# A helical minibinder against an SCF ubiquitin ligase subunit

The starting design was a helical minibinder of 93 residues that lay with its second and third helices against a fungal subunit of the SCF E3 ubiquitin ligase complex.

Target sequence: MSSVHLLSSDNETFTVEKDVAERSVLIKNMLEDVGESDAPIPLPNVTAKILRKVIEWCEQHKNDPVVQDEQERRNTDIDEWDQKYMEVDQETLFDIILAANYLDIKPLLDVGCKTVANMIKGKSAEEIRRTFNITNDFTPEEEAQIKKENEWAEDR

Starting binder sequence: SEEEELVKAISRFKKLIRKYDNPILKALYEAAKEIAKEIDEDEAEEYVRELKKLAKKYSDELSEEELEEIIEALKDFIKALIRFLKRLRRRRR

On binder helix 2, Pro23, Ile24, Lys26, Ala27, Glu30 and Ile35 covered a largely hydrophobic, helical target surface running from Phe94 to Ile120. On helix 3, Tyr47 and Glu50 sat around target Ala125, while Leu54 and Tyr58 met target Phe94. Binder Glu38, Tyr47 and Lys57 made hydrogen bonds to the target backbone. All structures and binding changes described here were computed, not measured.

Step 1. The Tyr47→Phe/Tyr58→Met variant was dropped, with far worse predicted binding than the starting design. Phe47 still lay against target Ser124, Ala125 and Ile128 but, lacking the hydroxyl, lost the hydrogen bond to the Lys123 backbone. Met58 stayed on target Phe94 and added Ile97, while helix 2 lost contacts with target Phe94, Cys113 and Val116. The missing hydrogen bond may have mattered, but neither substitution was isolated.

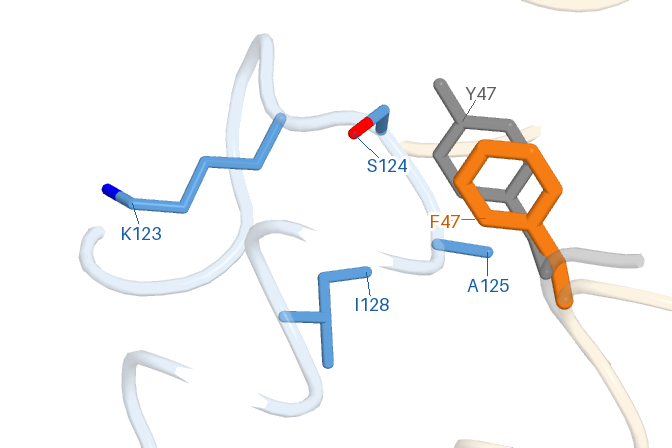
Binder Tyr47→Phe, with the old side chain in gray, the new one in orange, and target Lys123, Ser124, Ala125 and Ile128 in blue. Each close-up shows one of several predicted models, with close polar atoms joined by dashes; the text goes by what most predictions agree on, which may be fewer bonds.

Step 2. Variant Arg49→Asn gave predicted affinity on a par with the running best. Neither side chain held a lasting target contact from this helix 3 position, which probably explained the indifference. The starting design was retained.

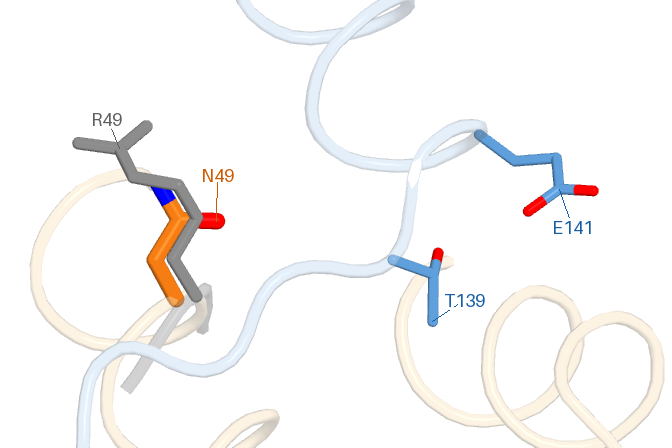
Binder Arg49→Asn with target Thr139 and Glu141.

Step 3. Following Ala27→Asn/Glu50→Trp, modelled affinity fell far below that of the running best, and the pair was discarded. The binder adopted a different pose. Position 27 left target Cys113 and Val116 to hydrogen-bond with Asn101. Position 50 left target Ala125 and Arg129 for Phe94, Val116 and Met119, with a hydrogen bond to Gln90. A polar amide on a nonpolar patch, a bulky indole, or both may have unseated the original arrangement.

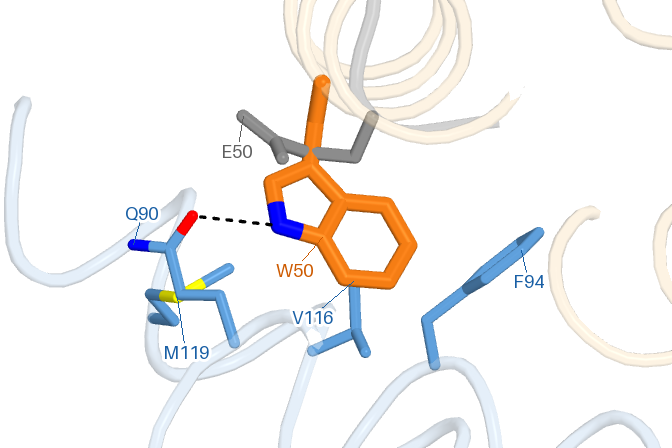
Binder Glu50→Trp with target Gln90, Phe94, Val116 and Met119, the old binder laid onto the new pose.

Step 4. Applied to the running best, Lys26→His/Tyr58→Asn disfavored predicted binding and was not kept. His26 preserved the contact with target Leu109 and added Cys113, and Asn58 still touched target Phe94. The contacts alone did not explain the loss, though a small amide would plausibly cover a phenyl ring less well than tyrosine did.

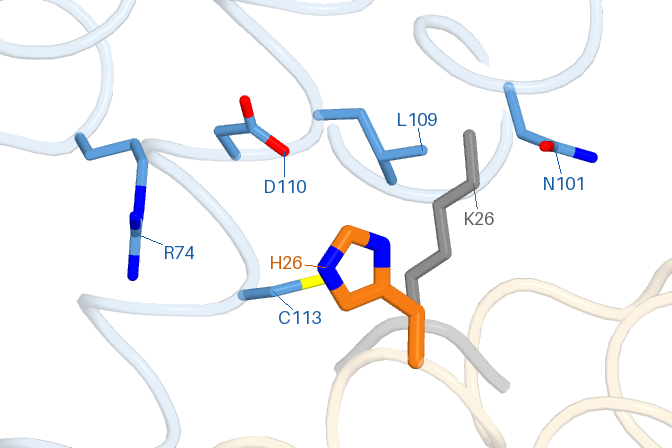
Binder Lys26→His with target Asn101, Leu109, Asp110 and Cys113.

Step 5. The Pro23→Ser/Glu30→Trp variant was predicted to bind far worse and was dropped. Pro23 had rested on target Ile97, Leu98 and Asn101, and Glu30 on target Cys113, but the variant could not be placed reliably. Serine may have given up useful nonpolar contact, or tryptophan may have been too large; their effects could not be separated.

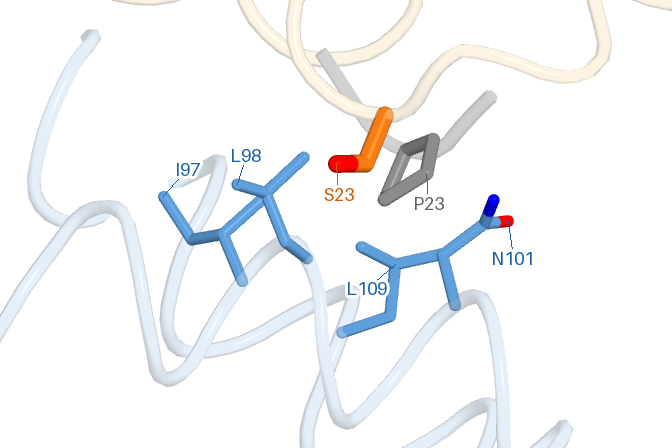
Binder Pro23→Ser with target Ile97, Leu98, Asn101 and Leu109.

Step 6. Variant Glu50→Val brought a gain in predicted affinity and became the running best. Valine kept the glutamate's contacts with target Ala125 and Arg129 and also reached Ile128. Despite the nearby arginine, the glutamate had formed no salt bridge, so a compact hydrophobic side chain probably suited this face of the target helix better than an unpaired charge.

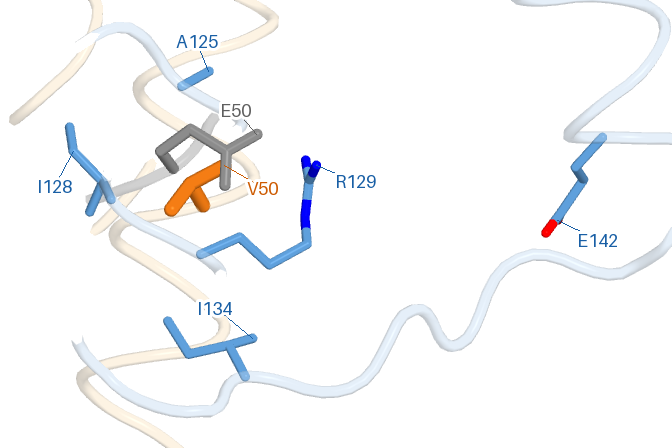
Binder Glu50→Val with target Ala125, Ile128 and Arg129.

Step 7. Following Tyr47→Asn, computed affinity decreased relative to the Val50 design, so tyrosine stayed. The shorter asparagine only grazed target Ala125 and Ile128 and made no hydrogen bond to the Lys123 backbone. Binder Glu38 also lost its hydrogen bond to target Gly122, though it remained in contact, and binder Glu34 picked up target Ala117. Together with step 1, this suggested that the site used both the ring and the hydroxyl of tyrosine.

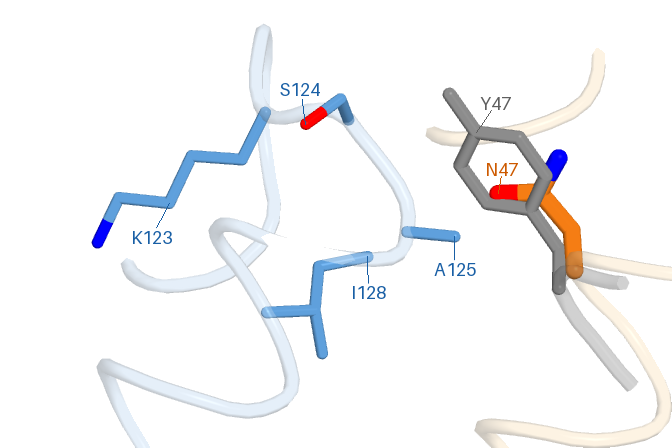
Binder Tyr47→Asn with target Lys123, Ser124, Ala125 and Ile128.

Step 8. Applied to the running best, Ile24→Glu strongly disfavored modelled binding and was rejected. Isoleucine had lain against target Phe94, and with glutamate no dependable pose emerged. The likely cost was forcing a carboxylate against a hydrophobic surface, where it would shed water without gaining a partner.

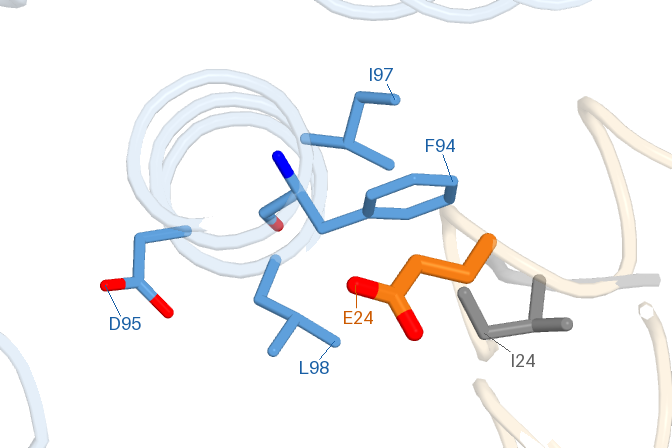
Binder Ile24→Glu with target Phe94, Asp95, Ile97 and Leu98, the variant laid onto the earlier design's pose.

Step 9. The Ile35→Gln variant was dropped, as it was expected to bind much more weakly. Ile35 had met target Ile120 in a purely aliphatic contact, and the variant's placement was uncertain. Even an uncharged polar group seemed a poor replacement here, although an effect on the binder's own packing could not be excluded.

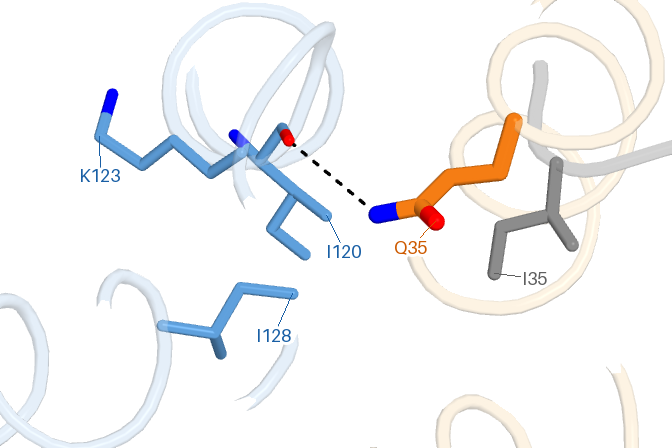
Binder Ile35→Gln with target Ile120, Lys123 and Ile128.

Step 10. Variant Leu54→Val left predicted affinity about level and was not carried forward. The shorter side chain held target Phe132 and Ile134 but no longer reached Phe94. Elsewhere, binder Asp42 met target Ala153, and binder Glu45 met target Ile146 while approaching the like charge of Glu149. These gains and losses may have offset one another.

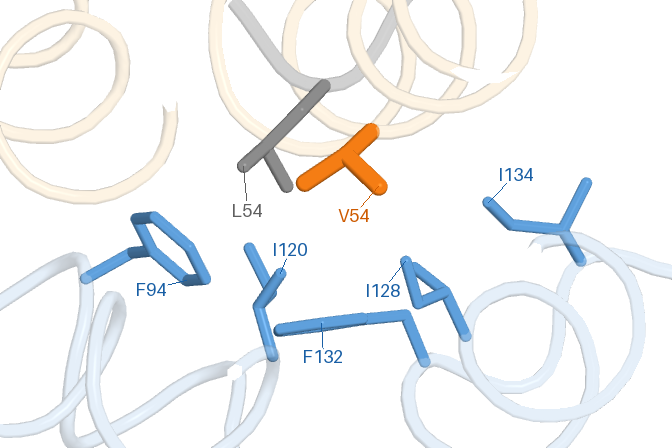
Binder Leu54→Val with target Phe94, Phe132 and Ile134.

Step 11. Following Tyr58→Val, predicted affinity declined, and the running best stood. Valine still touched target Phe94, and binder Ala31 gained a contact with target Ile120, so no lost partner accounted for the result. As with asparagine in step 4, a short side chain may have covered Phe94 less fully.

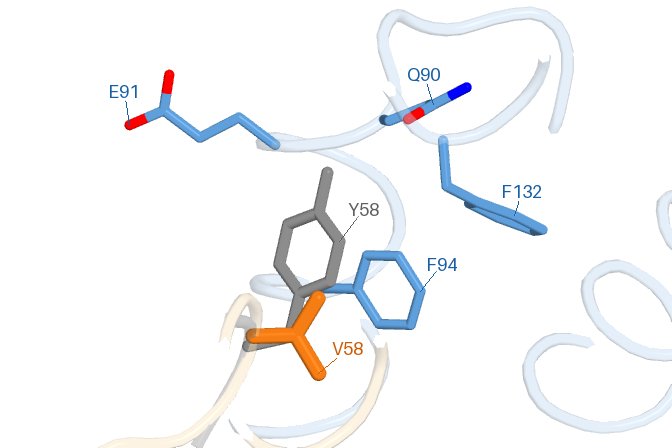
Binder Tyr58→Val with target Gln90, Glu91, Phe94 and Phe132.

Step 12. Applied to the running best, Ala27→Val/Tyr58→Arg favored predicted binding, and both substitutions were carried forward with Val50. Val27 retained target Cys113 and Val116 and extended to Ile97. Arg58 stayed against target Phe94 while adding a hydrogen bond to Gln90 and a salt bridge with Glu91. Binder Glu34 gained target Ala117, and binder Ile24 lost touch with Phe94. Fuller hydrophobic packing at 27 and a long side chain with a complementary charge at 58 were both plausible contributors, but neither was tested alone.

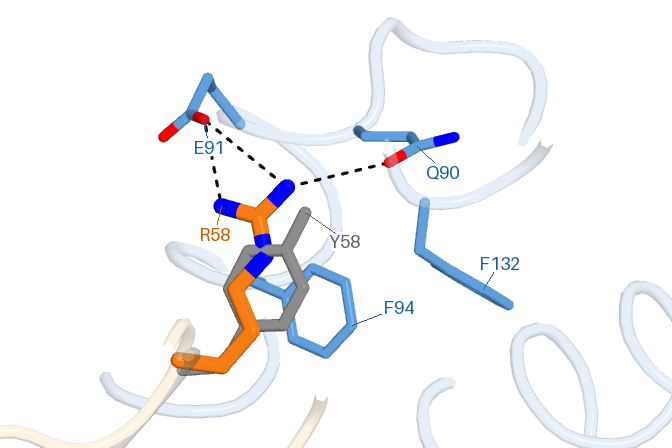
Binder Tyr58→Arg with target Gln90, Glu91, Phe94 and Phe132.

Step 13. The Lys53→Glu variant showed no clear gain or loss in modelled binding, and lysine was retained. Both side chains rested on target Ile134, but the salt bridge switched from target Asp137 to Arg129. With a partner of either sign in reach, the charge reversal apparently traded one pairing for a comparable one.

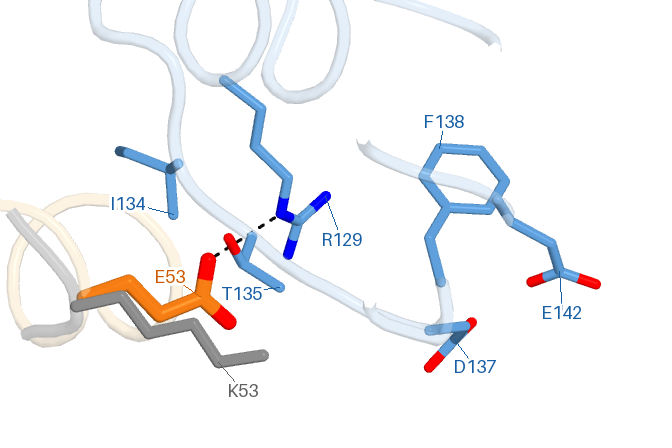
Binder Lys53→Glu with target Arg129, Ile134 and Asp137.

Step 14. Variant Lys26→His roughly matched the running best in predicted affinity and was not adopted. Histidine lay on target Leu109 as lysine had, and binder Glu30 added a contact with target Lys114. This pointed to Tyr58→Asn as the likelier cause of the loss in step 4, although the background design had since changed.

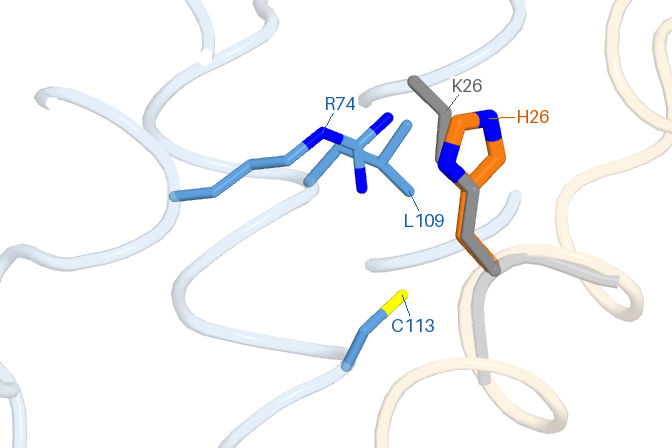
Binder Lys26→His with target Arg74, Leu109 and Cys113.

Step 15. Following Glu68→Asp, computed affinity was essentially maintained, and the running best was unchanged. Neither acid engaged the target steadily from this site on helix 4. A salt bridge that the running best made between binder Arg49 and target Glu149 disappeared without evident cost, suggesting that it contributed little.

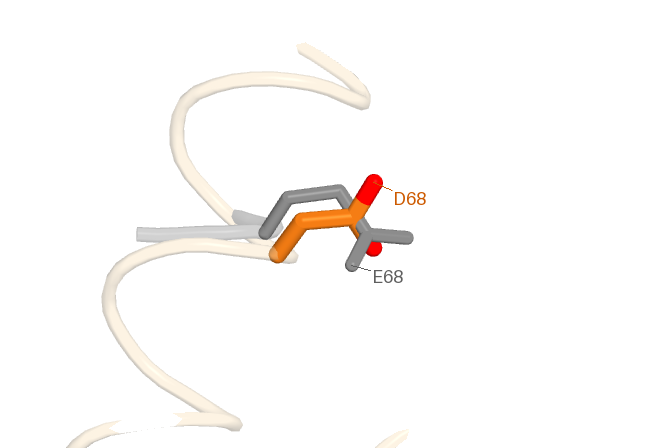
Binder Glu68→Asp, with no target residue close enough to be drawn.

Step 16. Applied to the running best, Lys53→Asp was about neutral for predicted binding and was set aside. Like glutamate, aspartate kept target Ile134 and paired with Arg129 in place of Asp137. Binder Leu54 gained a contact with Ile134, while binder Tyr47 lost its backbone hydrogen bond and binder Arg49 its salt bridge. The Tyr47 hydrogen bond thus appeared dispensable here, which cautioned against blaming step 1 on the hydroxyl alone.

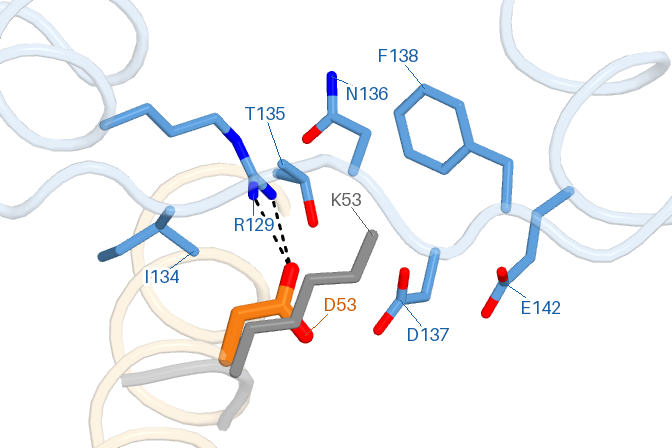
Binder Lys53→Asp with target Arg129, Ile134 and Asp137.

Step 17. The Asp21→Asn variant was predicted to bind about as well as the running best and was not kept. This binder loop residue only brushed target Asn101 in either form, so its charge probably had little bearing on the interface.

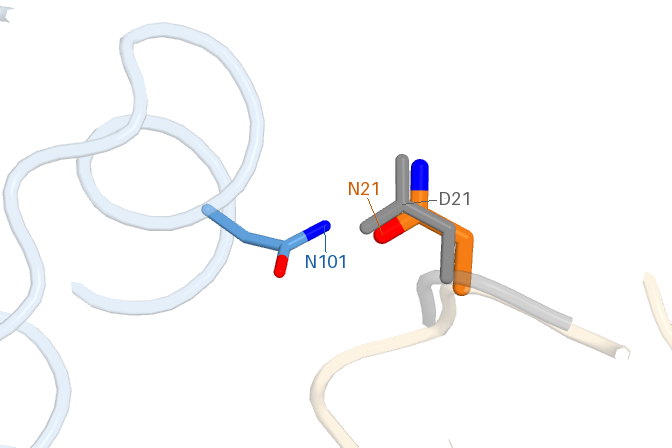
Binder Asp21→Asn with target Asn101.

The best design overall came from step 12 and carried Ala27→Val/Glu50→Val/Tyr58→Arg. Its predicted binding was far better than that of the starting design, and its interface was modelled with confidence.

Final binder sequence: SEEEELVKAISRFKKLIRKYDNPILKVLYEAAKEIAKEIDEDEAEEYVRVLKKLAKKRSDELSEEELEEIIEALKDFIKALIRFLKRLRRRRR

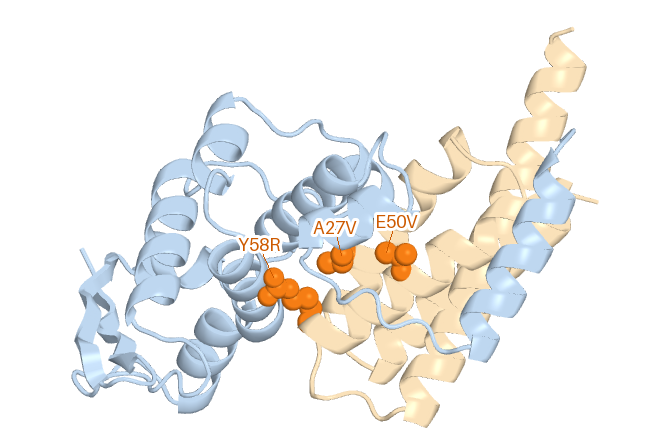
The whole final complex, with the target in pale blue, the binder in pale orange and the side chains that differ from the start as orange spheres.

Along binder helix 2, the predictions favored nonpolar side chains: proline at 23 against target Ile97 and Leu98, valine at 27 against target Ile97, Cys113 and Val116, and isoleucine at 35 against target Ile120. They also favored isoleucine over glutamate at 24, although its contact with target Phe94 did not persist.

Along helix 3, they favored tyrosine at 47 over target Ser124, Ala125 and Ile128, and a compact hydrophobic residue at 50 reaching the same isoleucine. At 58 they favored a large side chain on target Phe94, with arginine also engaging Gln90 and Glu91. Support for Pro23, Val27 and Arg58 came only from paired substitutions. Binder position 53 accepted either charge, 54 leucine or valine, and 26 lysine or histidine, while the substitutions at 21, 49 and 68 made little difference.

The predictions argued against polar or charged replacements at binder positions 24 and 35 and against short side chains at 47 and 58. Less certainly, they also argued against small polar residues at 23 and 27 and tryptophan at 30 and 50.